The target was the Homeodomain-like domain-containing protein from Actinomycetes.

Target sequence: MPGPRAVTIMLSAAEREVLTRWERSPKTAQALALRARIVLACAGGGTNGQVAAAAGVSVATVAKWRNRFAAHRLGGLSDEARPGRPRTVSEAQVREVITKTLEQAPPDGDTHWSSRSMAAASGLSQSTVSRIWRAFDLEPANRPRTNDSGR

Starting minibinder sequence: MTLEELKKELKEAEEKFAYYIKKFDKYDNLSEIDKEKREEYSKKAKKYFGKMVHWAVRVTELEEEIEELEKELAQ

This is the structural model for those sequences.
Amino acid sequence: MPGPRAVTIMLSAAEREVLTRWERSPKTAQALALRARIVLACAGGGTNGQVAAAAGVSVATVAKWRNRFAAHRLGGLSDEARPGRPRTVSEAQVREVITKTLEQAPPDGDTHWSSRSMAAASGLSQSTVSRIWRAFDLEPANRPRTNDSGR
Amino acid sequence: MTLEELKKELKEAEEKFAYYIKKFDKYDNLSEIDKEKREEYSKKAKKYFGKMVHWAVRVTELEEEIEELEKELAQ
């Protein structure tokens, strides 16, 4: 495959106005100004390597901010939220948790799936498993009954 | 929302965005000129920058929604 596979960044006019001012103002925090510079350079067509060289940062740093902007736009550059943000969970991983919960027996030694055992089986965190179970009504108190009289 | 409603919201959001750009530019410049009030004007510039970002996000979201709807209507 020719060329780098970095995600393409296209800016709206409003986004460009914000990023330009973020980069230009001497009152902007140094980290935010750098992030704006990175995104503006990516929008100019630079590869992660070219942008990293120009900005004096690692390729990994450029990739981080390029991908954050692609996913979350201007909001991805702000530090206002300081969450232990959950890892992105693919649709396939969600489907796997649901399928295992409904159709597979838990490991030997357990009588029921727990968030701990499901996390081990799926490669996800316990908190991620709990969120999936809540979203799809699979928490222990809400599991479907096997003996519904057909109503 | 209808396309017409989205375009009305976009126009309103663009007006807010332009307003806060103007406010930010004003106080950012004053903070460079007036050394005695530099900290006061810098706080105002920071406040208006936050509002400018908020409205930039809204404008961009509306532009994307309008583009998507126009594509569907063209089919």
């Amino acid at each position: 495959m020719p060329g780098p596979r970095a995600v393409t960044i296209m800016l709206s006019a409003a986004e460009r106005e914000v990023l330009t001012r973020w980069e230009r103002s001497p009152k902007t925090a140094q980290a935010l100004a750098l992030r704006a510079r990175i995104v503006l350079a990516c929008a100019g067509g630079g590869t992660n390597g070219q942008v990293a060289a120009a900005a004096g940062v690692s390729v990994a740093t450029v990739a981080k901010w390029r991908n954050r902007f692609a996913a979350h736009r201007l909001g991805g550059l702000s530090d206002e939220a300081r969450p232990g943000r959950p890892r992105t969970v693919s649709e396939a991983q969600v489907r796997e948790v649901i399928t295992k919960t409904l159709e597979q027996a838990p490991p030997d030694g357990d009588t029921h799936w727990s968030s701990r055992s499901m996390a081990a089986a799926s490669g996800l965190s316990q908190s991620t498993v709990s969120r999936i179970w809540r979203a799809f009504d699979l928490e222990p108190a809400n599991r479907p009954r096997t003996n519904d009289s057909g109503r | 929302m209808t396309l017409e409603e989205l375009k009305k919201e976009l126009k309103e959001a663009e007006e807010k965005f332009a307003y806060y750009i103007k406010k930010f530019d004003k106080y950012d410049n004053l903070s460079e000129i007036d050394k005695e009030k530099r900290e006061e004007y810098s706080k105002k510039a920071k406040k208006y920058f936050g509002k400018m970002v908020h409205w930039a996000v809204r404008v961009t979201e509306l532009e994307e929604e309008i583009e998507e709807l126009e594509k569907e209507l063209a089919q």

Binding was never measured; all structures and outcomes here are computed predictions.

## Step 1: S42T and K43R

In the binder's second helix, S42 rested against target K27, while K43 had no stable contact. Predicted effect of the pair on binding: favorable. T42 still touched target K27 and R43 found no partner, so the contacts did not explain the gain. Both swaps were kept.

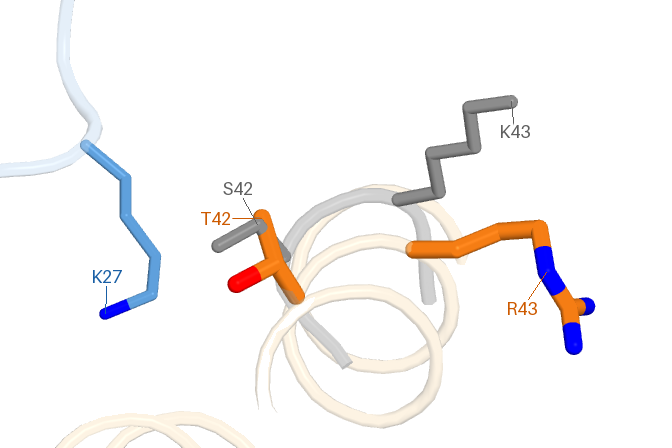
S42T and K43R beside target K27, with old side chains gray, new ones orange and target residues blue. In every panel, a dashed line is a polar contact in that particular model; the text goes by what most predictions agree on, which may be fewer bonds.

## Step 2: V59S

V59, late in the binder's second helix, packed against target A14. With V59S, the binder ended up binding far worse in the prediction. The variant could not be placed reliably, perhaps because a small polar serine cannot replace valine's hydrophobic contact. The swap was dropped.

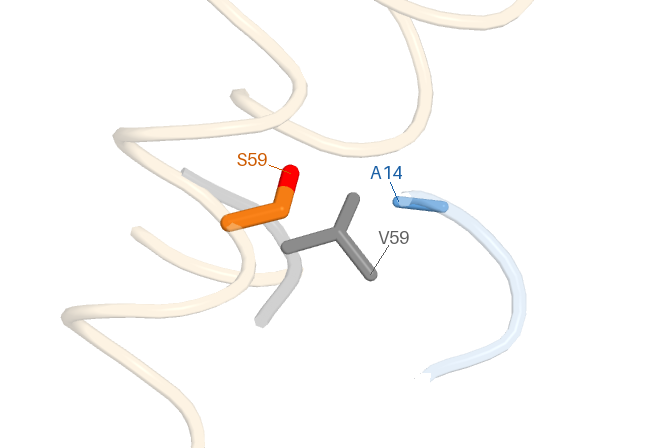
V59S with target A14.

## Step 3: D28S

D28, in the binder's first helix, made a hydrogen bond to target S25 and a salt bridge to target K27. With D28S included, the binder was expected to underperform the running best by a wide margin. No dependable pose emerged, suggesting that this target loop needed aspartate's charge or reach. D28 stayed.

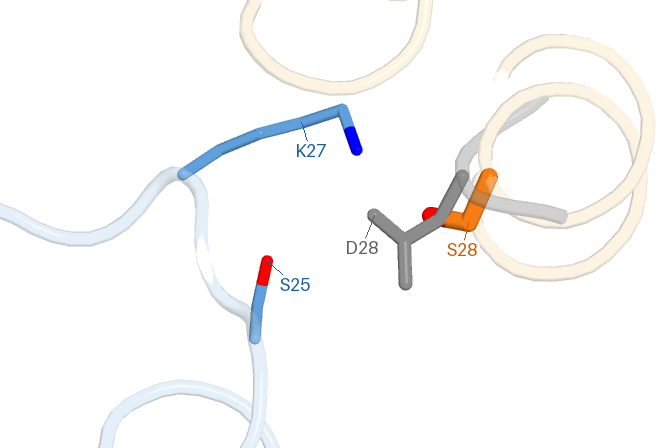
D28S with target S25 and K27, the variant overlaid on the earlier pose.

## Step 4: A45L

A45, in the binder's second helix, made no consistent contact. Modelled binding after A45L: improved. L45 packed against target K27, probably because leucine could reach the lysine's hydrocarbon stem. Binder I21 and F49 gained contacts with target R21 and L32, respectively, and binder R38 came near the like-charged K27. Binder D28, S31 and T42 lost their interactions with that lysine. The swap was carried forward.

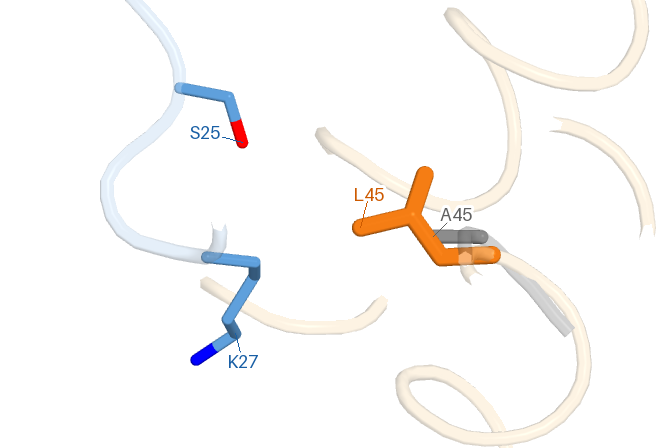
A45L with target S25 and K27, the old binder overlaid on the new pose.

## Step 5: K51Y

K51, midway along the binder's second helix, formed a salt bridge with target D148. Judged against the running best, the K51Y variant's predicted hold was neither firmer nor looser. Y51 lay against target F136 and L138, while binder F49 lost target L32. The new packing may have just offset the losses, and the swap was not adopted.

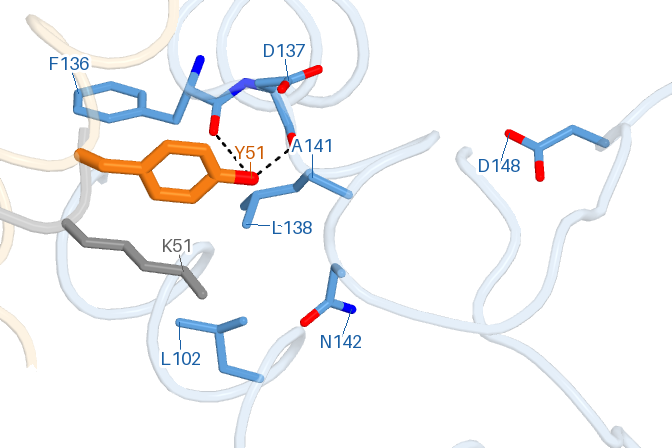
K51Y with target residues including F136, L138 and D148.

## Step 6: K51Y and T60E

Binder K51 paired with target D148, and T60, further along the helix, touched and hydrogen-bonded to target S12. When both swaps entered the running best, computed binding declined sharply, leaving no trustworthy pose. Since K51Y alone had been neutral, T60E was the likelier cause: glutamate may be too long for threonine's close fit. Neither was kept.

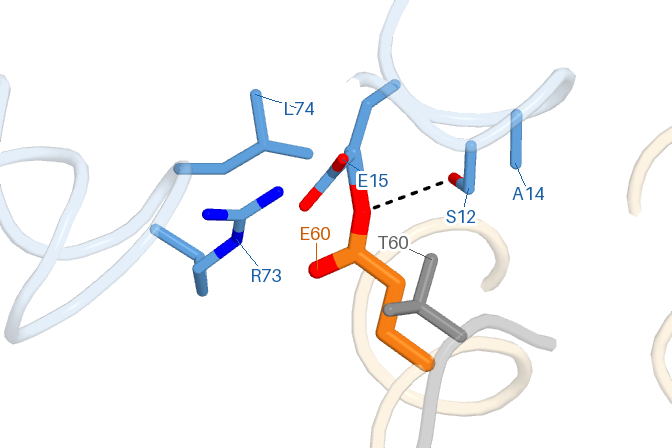
T60E with target S12, A14, E15, R73 and L74.

## Step 7: F49L and M52I

In the binder's second helix, F49 contacted target W22 and L32, and M52 contacted target V18. Predicted effect of the swaps: strongly unfavorable. The complex became uncertain. Both replacements were hydrophobic, so shape may have mattered, but their effects could not be separated. Both were discarded.

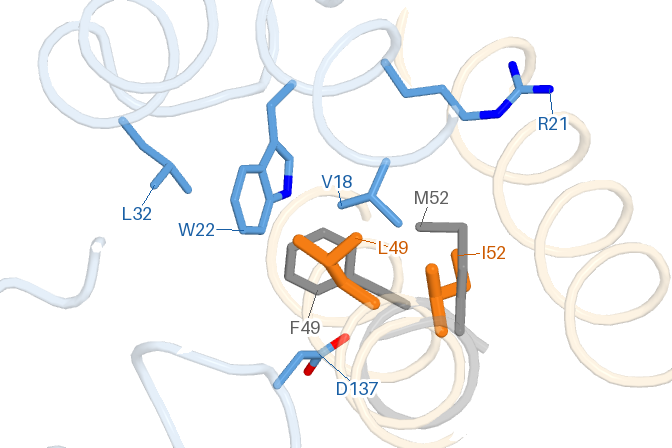
F49L and M52I with target residues including V18, W22 and L32.

## Step 8: F17L and Y48H

F17, in the binder's first helix, covered target A14, E17 and V18; Y48, in the second, had no regular partner. As for this pair, the binder ended up with much weaker predicted binding. L17 reached only target A14, H48 stayed unengaged, and binder E32 and T60 lost packing on target P26 and S12. Losing the broad phenyl ring plausibly contributed, though Y48H could have too. Neither was retained.

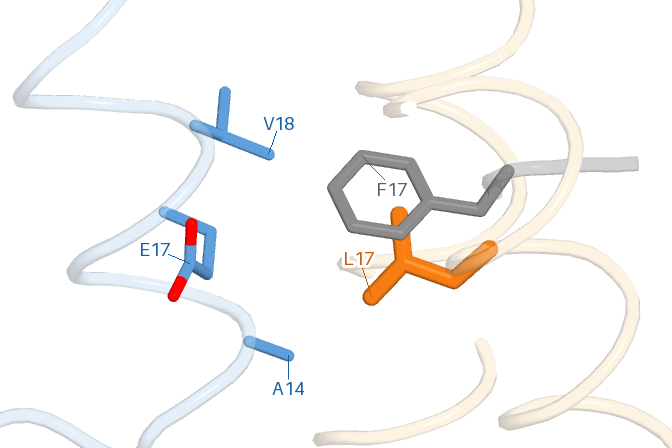
F17L with target A14, E17 and V18.

## Step 9: R38L and Y48F

R38, early in the binder's second helix, sat near the positive charge of target K27, while binder Y48 lacked a steady contact. With both swaps included, the binder was predicted to fall far short of the running best. Neither new residue engaged the target, and the pose shifted: binder K51 and H54 gained polar contacts with target E103 and T99, while binder I21 and E32 lost packing on target R21 and P26. The cause was unclear, and both swaps were dropped.

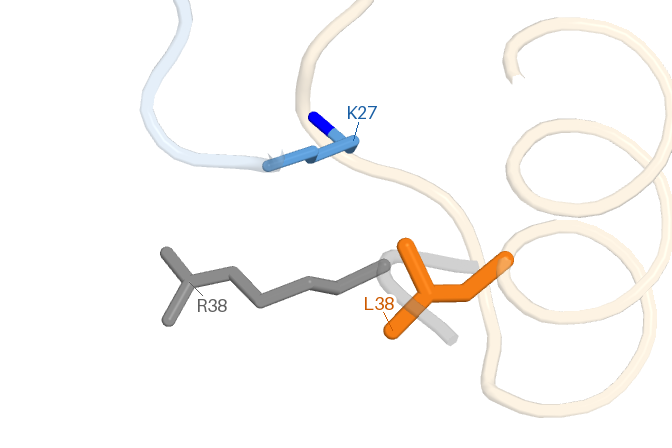
R38L with target K27.

## Step 10: R38E

Binder R38 still lay close to target K27. Predicted binding after R38E: improved. E38 formed a salt bridge with that lysine, so turning repulsion into attraction was the likely reason. The swap joined the running best.

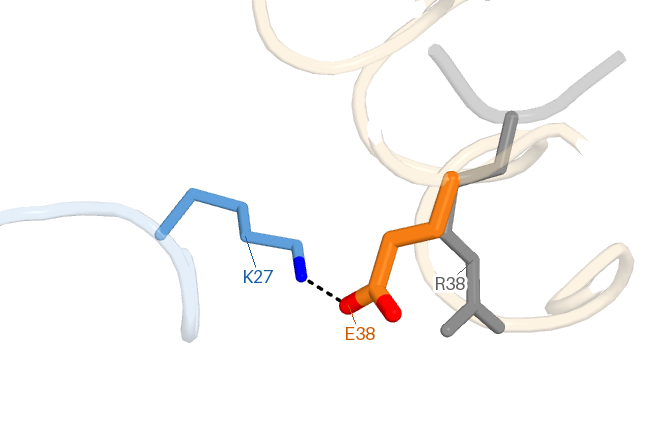
R38E with target K27.

## Step 11: E32K and K47R

E32, in the binder's first helix, touched target P26 and paired with target K27; K47, in the second, only grazed target D137. Against the running best, the variant's modelled hold was about equally firm. K32 kept the proline contact but lost the salt bridge. R47 lay along target N142, R143 and P144, hydrogen-bonding to the N142 backbone. Loss and gain may have cancelled, and neither swap was kept.

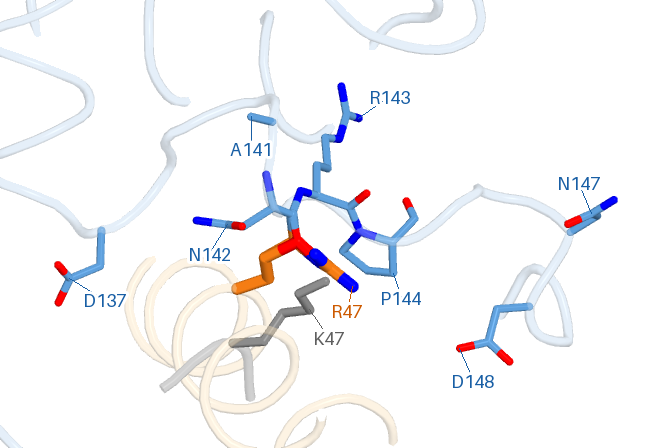
K47R with target residues including D137, N142, R143 and P144.

## Step 12: D25E and E32F

In the binder's first helix, D25 and E32 made salt bridges to target R21 and K27, respectively, and E32 also touched target P26. When the swaps were introduced, predicted binding fell steeply, with no reliable placement. Step 11 had tolerated losing the E32 bridge, albeit alongside another swap, so the extra length of E25 or the bulk of F32 may have mattered more. Both were set aside.

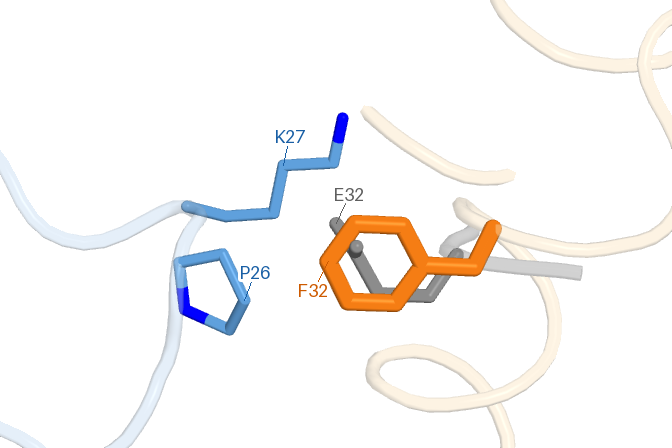
E32F with target P26 and K27, the variant overlaid on the earlier pose.

## Step 13: F49M and K51Y

Binder F49 packed against target W22 and L32, while binder K51 no longer had a stable partner. Computed effect of the pair: favorable. M49 kept target W22, and Y51 settled against target L102, L138 and P144, with a hydrogen bond to the N142 backbone. Binder I21, H54 and E61 gained contacts with target E17, T99 and R95, the last a salt bridge. The broader interface probably helped, but neither swap was isolated on this background. Both were carried forward.

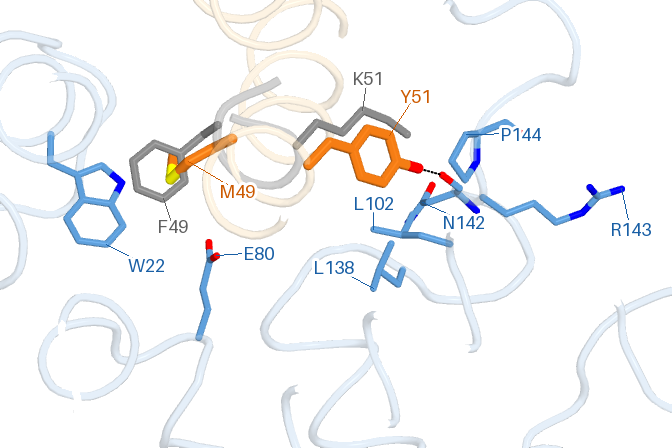
F49M and K51Y with target residues including W22, L102, L138, N142 and P144.

## Step 14: K16N

K16, in the binder's first helix, had no lasting contact. With K16N, the binder ended up binding worse in the prediction. N16 hydrogen-bonded to target E91 and R95, and binder Y19 and Y20 also reached that arginine. However, the pose moved, pulling binder Y51 off target L138 and P144, and binder H54 off target I98. The lost packing apparently outweighed the new bonds. K16 stayed.

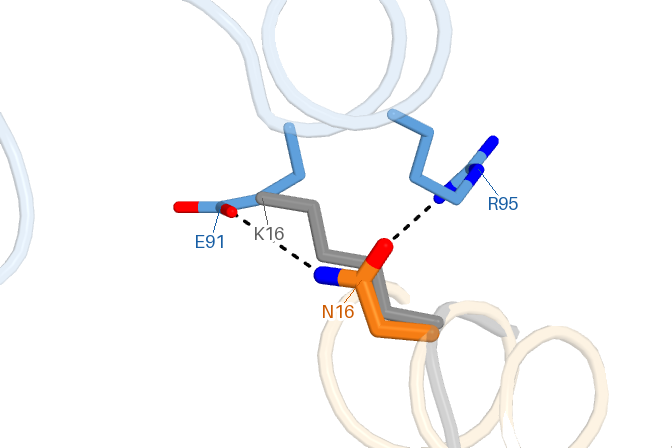
K16N with target E91 and R95, the old binder overlaid on the new pose.

## Step 15: Y19H and A56I

Y19, in the binder's first helix, had no steady partner; A56, in the second, sat against target A14. With these swaps included, the binder was expected to trail the running best badly. H19 remained unengaged, while I56 touched target A14, E15, V18 and L74. The pose shifted, breaking contacts that included the bridge from binder E32 to target K27. Isoleucine may have wedged the surfaces apart, although Y19H was not excluded. Both were rejected.

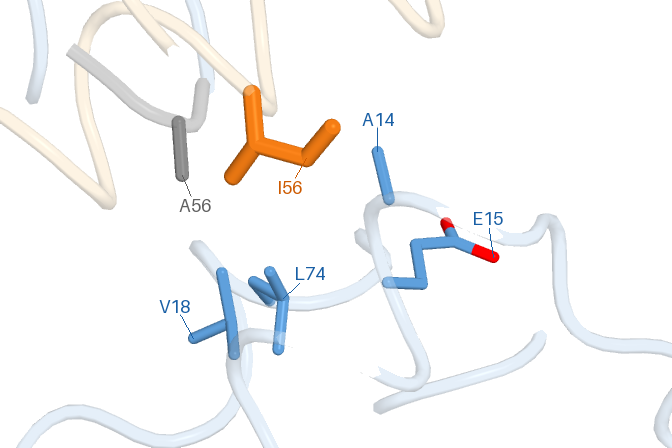
A56I with target A14, E15, V18 and L74.

## Step 16: I21K and E63H

I21, in the binder's first helix, lay against target E17 and R21; E63, in the second, just brushed target S12. Predicted binding after the pair: greatly reduced. Binder K21 paired with target E17 but also approached the positive target R21. H63 made no stable contact, and binder E32 lost target P26 and K27. Charge repulsion was one possible cause, though neither swap was tested alone. Neither was kept.

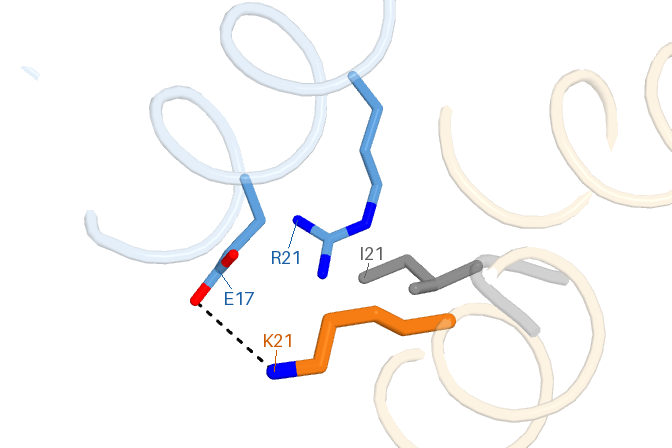
I21K with target E17 and R21.

## Final design and target preferences

The overall best design came from step 13 and carried R38E, S42T, K43R, A45L, F49M and K51Y. It was predicted to bind far better than the start, with a confidently modelled interface.

Final sequence: MTLEELKKELKEAEEKFAYYIKKFDKYDNLSEIDKEKEEEYTRKLKKYMGYMVHWAVRVTELEEEIEELEKELAQ

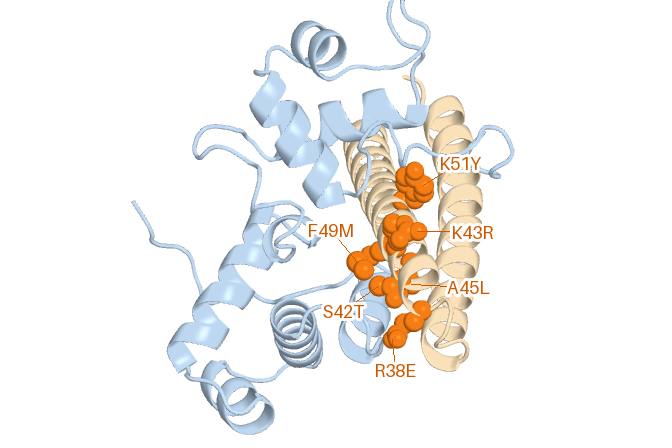
The final complex, with the target pale blue, the binder pale orange and side chains changed from the start as orange spheres.

The predictions favored hydrophobic cover for the target helix spanning A14 to W22: aromatic F17, aliphatic I21 and V59, flexible M49 and M52, and small A56 on the binder. Beside these, the short hydroxyl side chain of binder T60 suited target S12.

Around target R21, S25 and K27, they favored acidic binder residues at 25, 28, 32 and 38, plus leucine at 45 to pack against the lysine. Only A45L and R38E were shown to help as single swaps. On a further patch, the rings of binder Y51, H54 and W55 covered the surface around target I98, L102, E103 and L138, while binder E61 paired with target R95.

The predictions disfavored serine at binder positions 28 and 59, asparagine at 16, and a positive charge at 38. Paired swaps also cautioned, less directly, against glutamate at 60, a smaller residue at 17, lysine at 21 and bulk at 56. New contacts did not pay off when they came with a shifted pose and lost packing elsewhere.